# Tuning a nanobody against ribosomal protein bS16

The target is bS16, a protein of the small subunit of the bacterial ribosome. The site takes in its N-terminus, several strand and loop residues, and one face of a helix.

Target sequence: MALKIRLQRHGATHRPFYRMVVTEASARRDGRFVEVLGTYEPQASKPENELSVKLDRVDYWKSVGAKPTDTAASLIRKARREAPAETEA

Starting nanobody (VHH): QVQLVESGGGVVQPGRSLRLSCAASGFTSDDYLMGWYRQAPGKQRELVASINSRSGSTNYADSVKGRFTISRDNSKNTMYLQMNSLKPEDTAVYYCARLPLHYEPGYRPEVYWGQGTQVTVSS

Predicted starting complex, target first:
Amino acid sequence: MALKIRLQRHGATHRPFYRMVVTEASARRDGRFVEVLGTYEPQASKPENELSVKLDRVDYWKSVGAKPTDTAASLIRKARREAPAETEA
Amino acid sequence: QVQLVESGGGVVQPGRSLRLSCAASGFTSDDYLMGWYRQAPGKQRELVASINSRSGSTNYADSVKGRFTISRDNSKNTMYLQMNSLKPEDTAVYYCARLPLHYEPGYRPEVYWGQGTQVTVSS
């Protein structure tokens, strides 16, 4: 299965909100995703609300061959630096 | 109980063909991704080919495009991989994989794997 970890843009035009998701590469037209792995809110009021990533689920999907986009990979690295002991919601 | 059973592996000479089969049982959803992965000794498992159950969309690794064809027979709940023009670098254990596509609260997505079938291409 060709699986990707990518960002989906949501939120308002002037206040973007992203979900990090696992998707099948061929399903891009349908907008369908397999699992939500986290959120990225670049304009969050509190720094702890800016980025939240379920790192154990990221590790699982990578173990079965999912490939992060460059942008998702960057955010995953950031999440590991900022909250290495945090449990995901 | 869900189960995936691969068959059709073997030892063949370069340039020959093999057809792998993956029989699925116990799955209730008709909305799924299926595919073939392979793992050579000392290497990571890599995607070879995949198919979406509803759209019929397929994906292939660049190394197998034009040589391998994934297909399925819904009446037998079976997926196939036709492997033509086999090369020594295709030598690996080939795994059938299935990901049911289903959303509900509390659902945990999980990839199901077969036991694998060995394909060896050597002169």

All structures and binding effects here come from computation, not from experiment. Numbering runs sequentially along each chain and follows no antibody scheme.

In the starting model, binder residues L33, Y37, L47, S50, L99 and V111 gather around target M1. CDR3 also lies across target strand residues V34 and E35 and the helix bearing R57, Y60, W61 and V64. Each variant is made from, and compared with, the best design so far, which I'll call the parent sequence.

## CDR1 and CDR2 near target E24

The L33->H variant is predicted to lose much of its affinity for the target. This CDR1 leucine rests against target M1 and E24, and with histidine the model finds no convincing way to dock the binder. A polar ring is probably a poor partner for the greasy methionine, though there are no new contacts to check that against.

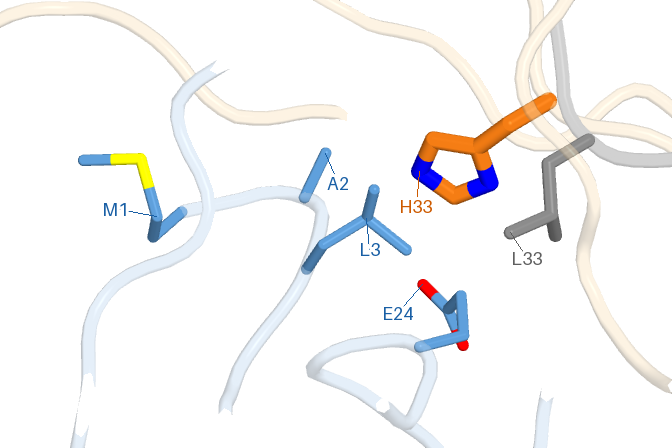
L33->H beside target M1, A2, L3 and E24, with the old side chain gray, the new one orange and target residues blue. In every panel, a dashed line is a polar contact in that particular model; a bond that most other predictions lack is treated as absent in the text.

For S57->Y, the predicted binding call is about the same as for the parent sequence. Serine in this CDR2 position only grazes target S26, whereas tyrosine is long enough to lie against it. The added contact apparently buys little, so serine stays.

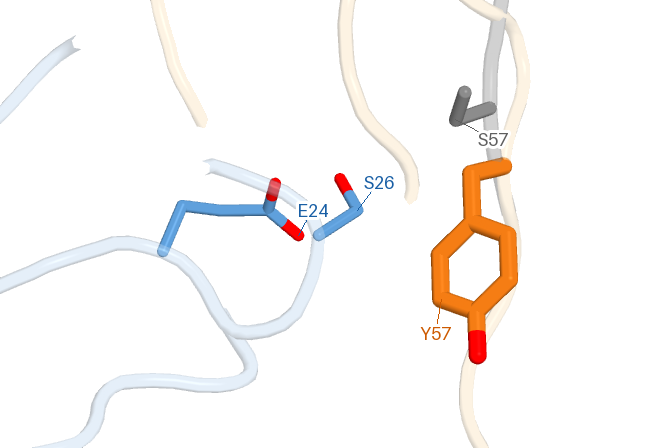
Binder S57->Y with target E24 and S26.

## CDR3 along the target helix

Think of V111->I as a roughly neutral mutation for modelled binding. Valine touches target M1 and V64, while isoleucine touches W61 and V64, and both make a backbone hydrogen bond to target Y60. Swapping one hydrophobic neighbor for another looks like an even trade, and the mutation is not kept.

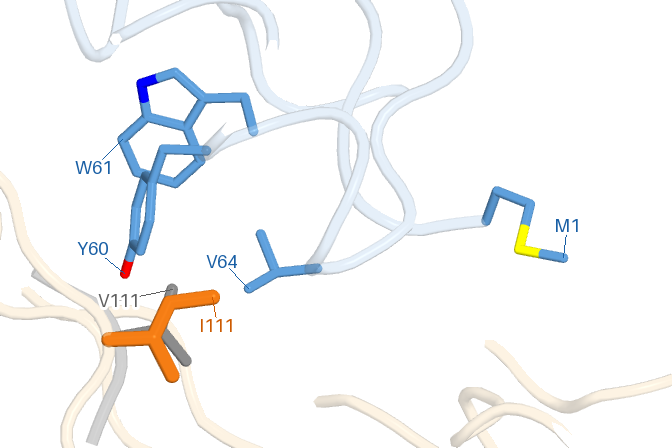
Binder V111->I among target M1, Y60, W61 and V64.

For the P109->I variant, the predicted strength of binding shrinks. Proline spans the target's strand and helix, contacting V34, E35 and W61, with a backbone hydrogen bond to R57. Isoleucine holds on to R57 and W61 but lets go of the strand. Binder E110 picks up target Y60, which apparently does not make up the difference.

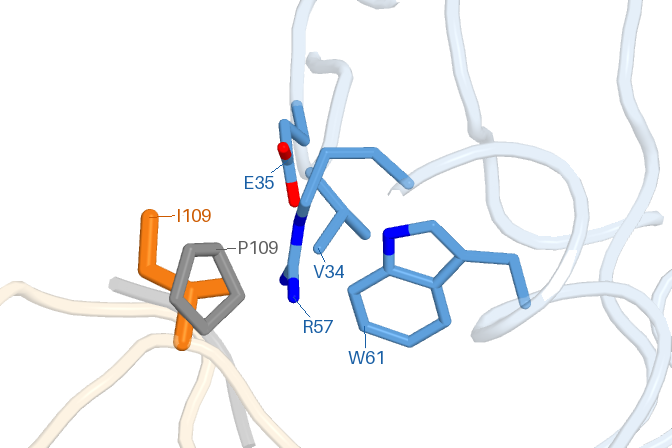
Binder P109->I with target V34, E35, R57 and W61.

## The target's N-terminus and the neighboring helix

The N59->E change seems to hurt predicted binding. Asparagine in this CDR2 position sits against target A2, while the longer glutamate hardly reaches M1 or A2. Binder L33, S50 and L99 also come away from target M1. That loosening may be the cost, despite a new main-chain hydrogen bond between binder Y103 and target F33.

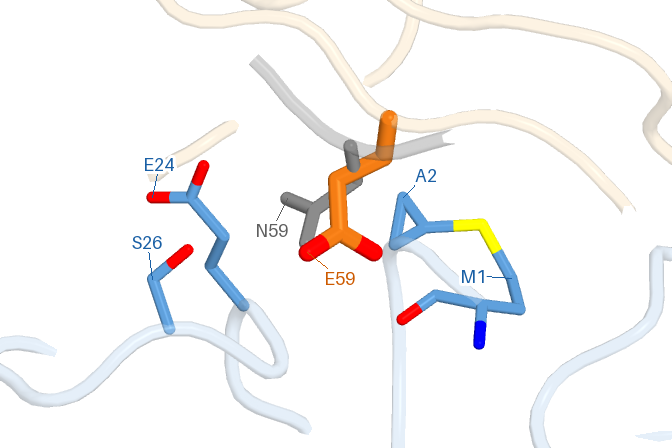
Binder N59->E near target M1, A2, E24 and S26.

The R108->W variant is expected to lose affinity. This CDR3 arginine lies close to target R57, which looks unfavorable on charge alone, but the two residues also pack together. Tryptophan finds no lasting contact with the target, and neighboring binder P109 loses target W61. I would infer that the arginine helps seat this stretch of the loop.

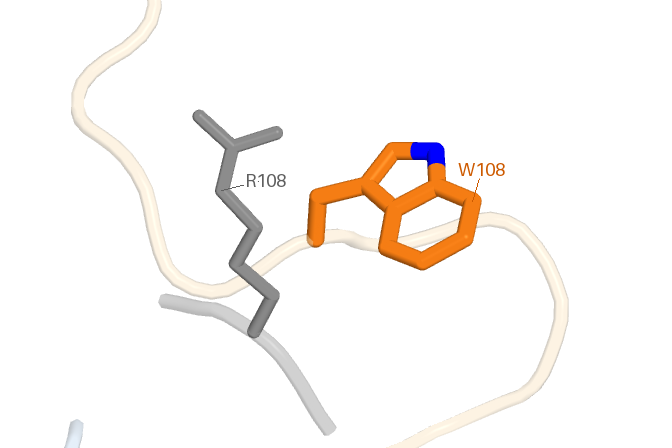
R108->W with the old binder laid onto the new pose and no target residue near enough to draw.

With V111->L, the computed binding call is essentially unchanged. Leucine reproduces valine's contacts with target M1 and V64 and its backbone hydrogen bond to Y60. The position seems to accept a range of branched aliphatic side chains, and the parent sequence keeps valine.

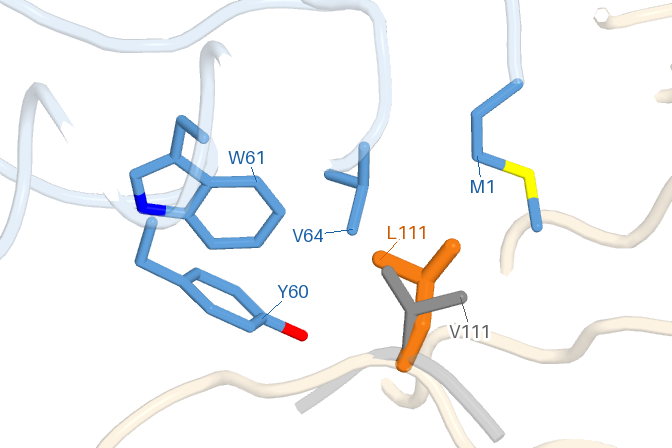
Binder V111->L among target M1, Y60, W61 and V64.

Think of L33->D as a large downgrade to predicted binding. Leucine's contacts with target M1 and E24 give way to a complex that cannot be placed reliably. Aspartate would remove nonpolar surface from the methionine and put a negative charge beside the glutamate. Together with the histidine result, this suggests the position needs a hydrophobic side chain.

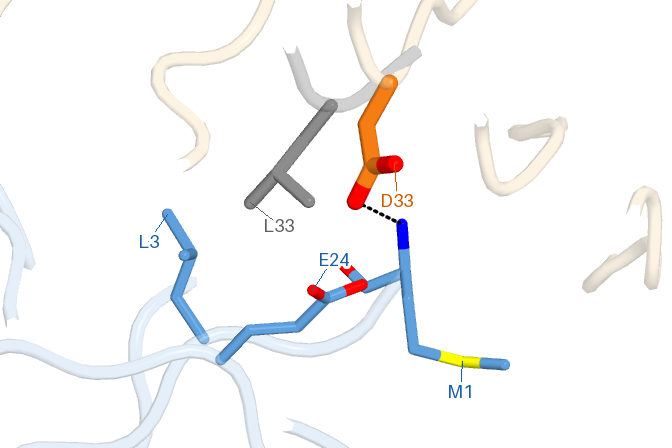
Binder L33->D beside target M1, L3 and E24.

For the R108->D variant, the computed strength of binding shrinks sharply. You might expect a salt bridge to target R57, but aspartate gives up arginine's packing there and forms no stable contact. Binder L33, S50 and L99 lose target M1, while binder Y103 gains a main-chain bond to target F33. As with tryptophan, losing the arginine's contact seems to outweigh any relief from repulsion.

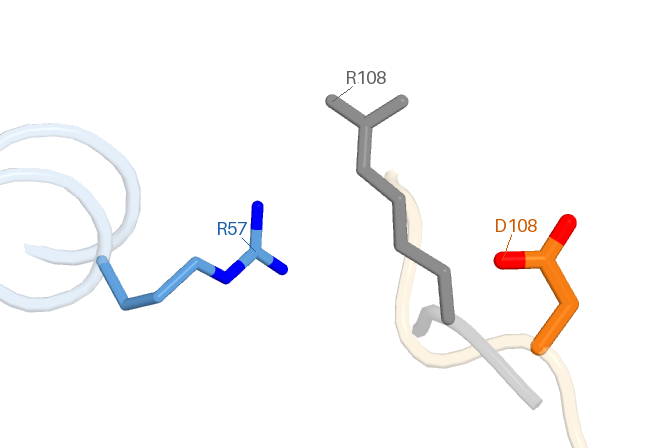
Binder R108->D with target R57.

The P109->M change seems to hurt binding in the model. Methionine retains target V34 and the backbone bond to R57 but drops E35 and W61. Elsewhere, binder P100 gains target V34 and W61, and binder H102 gains R32, while binder L33, S50 and L99 lose M1. Like isoleucine, methionine may be too bulky to sit where proline does.

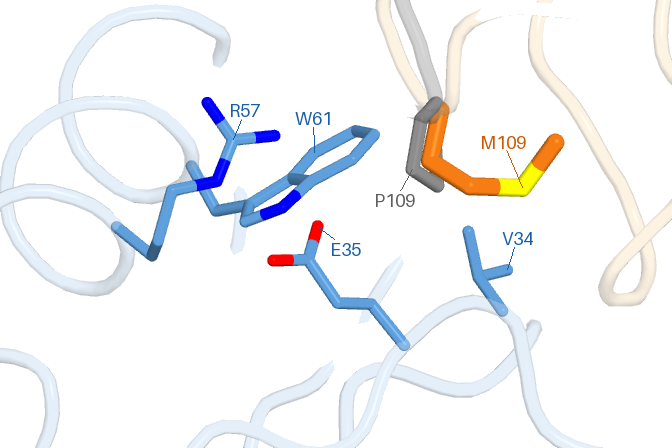
Binder P109->M with target V34, E35, R57 and W61.

The N59->D variant is predicted to keep roughly the affinity of the parent sequence. Aspartate trades contact with target A2 for packing against M1 and a hydrogen bond to its backbone. Binder L33 and L99 lose M1, and L99 loses W61, but binder P100 reaches target V34 and W61, and H102 reaches R32. The direct hold on M1, which glutamate lacks, may explain why this acid breaks even. Asparagine stays.

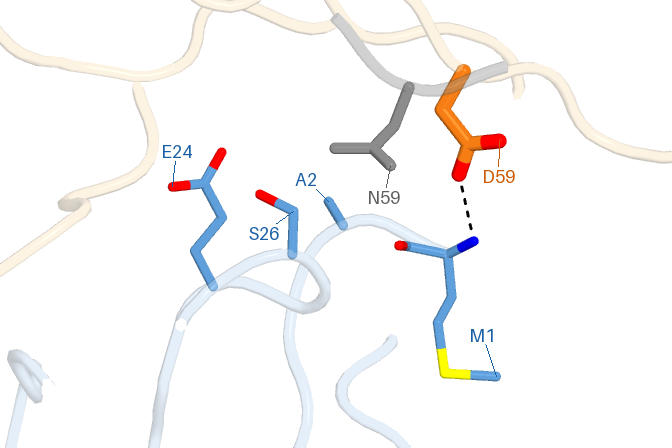
Binder N59->D near target M1, A2, E24 and S26.

## CDR3 between the target's strand and helix

For P109->A, the predicted binding call is improved. Alanine keeps target W61 and the backbone bond to R57, and replaces proline's packing on the strand with a backbone hydrogen bond to E35. Unlike proline, alanine has an amide hydrogen to donate. So do isoleucine and methionine, so its small size probably matters too. Binder Y103 gains target R32 and binder P105 gains F33, while V111 loses target V64. A109 joins the parent sequence.

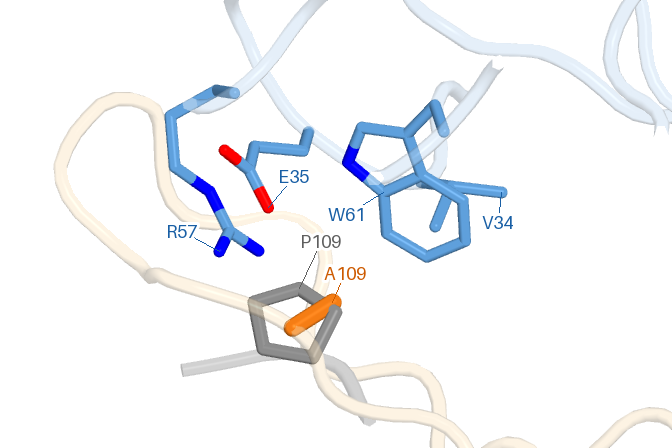
Binder P109->A with target V34, E35, R57 and W61.

Think of V111->M as a downgrade to modelled binding. In the new parent sequence, valine touches target M1 and W61. Methionine keeps M1 and the backbone bond to Y60 but exchanges W61 for V64. A flexible, unbranched chain may fit less well, although isoleucine and leucine were only tested alongside binder P109.

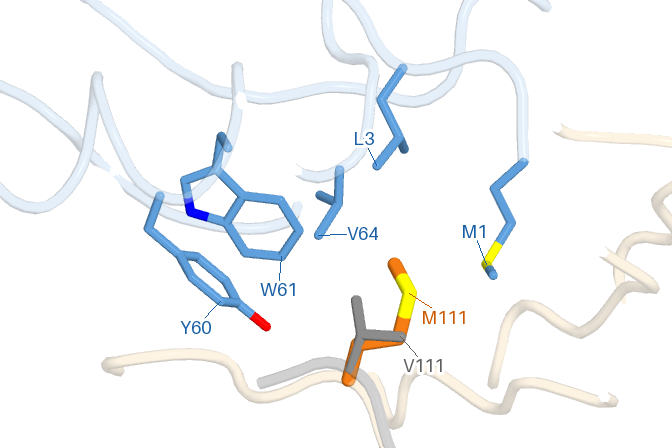
Binder V111->M among target M1, L3, Y60, W61 and V64.

For the L99->F variant, the predicted strength of binding falls steeply. This CDR3 leucine now touches a hydrophobic patch of target M1, L3, V34 and W61, of which phenylalanine keeps only L3 and W61. Binder V111 loses its bond to target Y60, and binder Y103 leaves F33. New contacts from binder D31, Y37 and H102 to target R32, V64 and F33, respectively, do not compensate. The rigid ring probably displaces the loop.

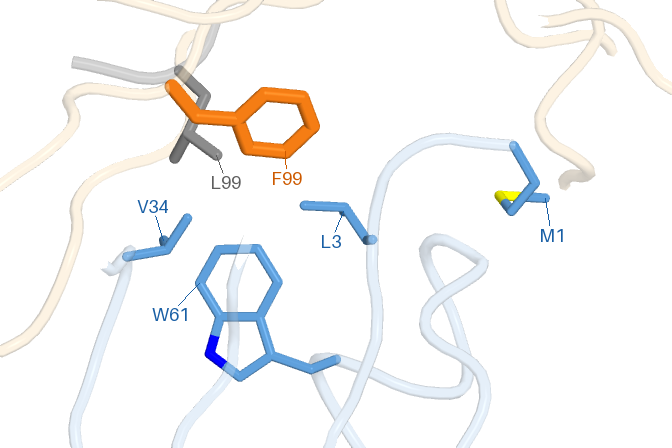
Binder L99->F against target M1, L3, V34 and W61.

## CDR3 around target R32, F33 and V34

The Y103->I change seems to hurt computed binding. Tyrosine lies against target loop residues R32 and F33, whereas isoleucine only brushes them. It is probably too short to maintain that packing, and its side chain has no polar group to offer instead.

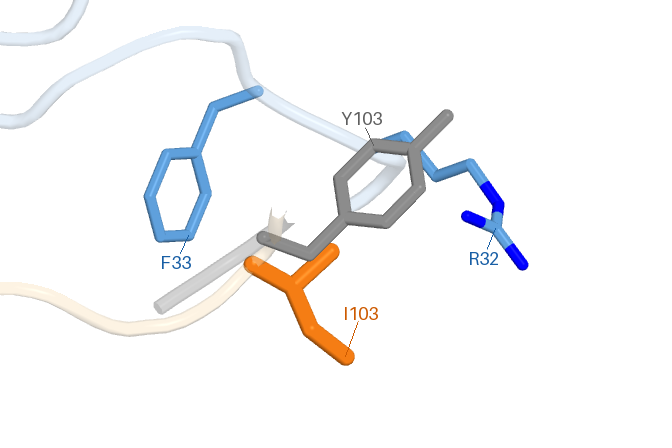
Binder Y103->I beside target R32 and F33.

The L99->Y variant is expected to lose a great deal of affinity. Tyrosine keeps target L3 and V34 but gives up M1 and W61. Binder Y103 and P105 leave target F33 as H102 moves onto it with a main-chain bond, and binder D31 settles against target R32. Both aromatic replacements cover only part of leucine's patch, which points to a shape mismatch.

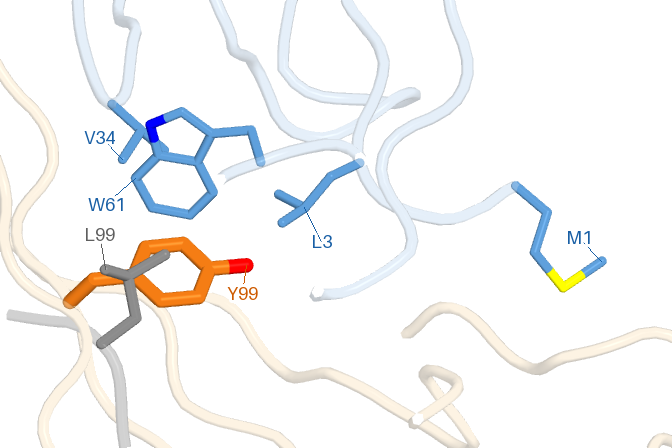
Binder L99->Y against target M1, L3, V34 and W61.

With Y103->Q, the computed binding call is improved relative to the parent sequence. Glutamine still lies against target R32 and swaps tyrosine's packing on F33 for a hydrogen bond to that residue's backbone. Binder R54 gains contact with target R32, while binder P105 loses F33. Reach combined with a polar tip plausibly separates glutamine from isoleucine, and Q103 is carried forward.

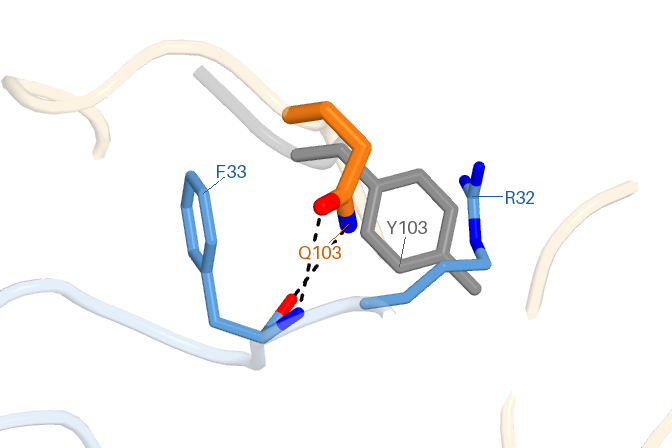
Binder Y103->Q beside target R32 and F33.

## The interface as a whole

The best design overall carries P109->A and Y103->Q. It is predicted to bind better than the starting nanobody, with moderate confidence in the modelled interface.

Final sequence: QVQLVESGGGVVQPGRSLRLSCAASGFTSDDYLMGWYRQAPGKQRELVASINSRSGSTNYADSVKGRFTISRDNSKNTMYLQMNSLKPEDTAVYYCARLPLHQEPGYRAEVYWGQGTQVTVSS

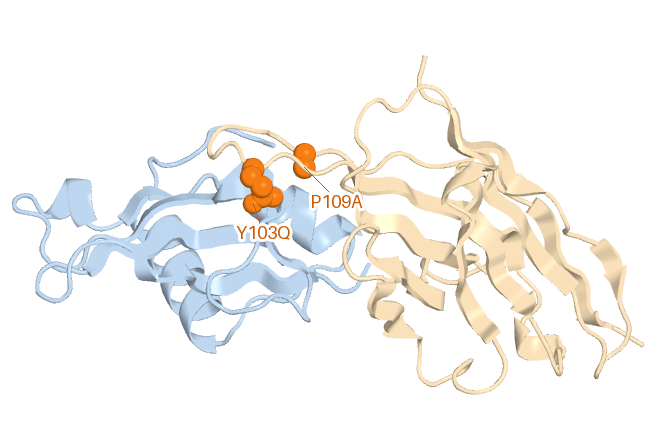
The final complex, with the target pale blue, the binder pale orange and the side chains changed by P109->A and Y103->Q as orange spheres.

The predictions favor a binder that encloses target M1 and covers the adjoining hydrophobic surface at V34 and W61. Binder L33 and L99 are central, supported around M1 by framework Y37 and L47. Both do best as leucine: avoid histidine or aspartate at 33 and aromatic rings at 99.

Along the helix, the models prefer a small residue at binder position 109, whose backbone can bond to target E35 and R57, over a bulky one. Position 111 suits a branched aliphatic side chain. Position 108 favors arginine over tryptophan or aspartate despite the nearby target R57, and in the final model it also forms a salt bridge with target D56.

At the target loop, the predictions favor glutamine at binder position 103, long and polar enough to bond to the F33 backbone. In CDR2, tyrosine at 57 and aspartate at 59 are tolerated without benefit, while glutamate at 59 is best avoided.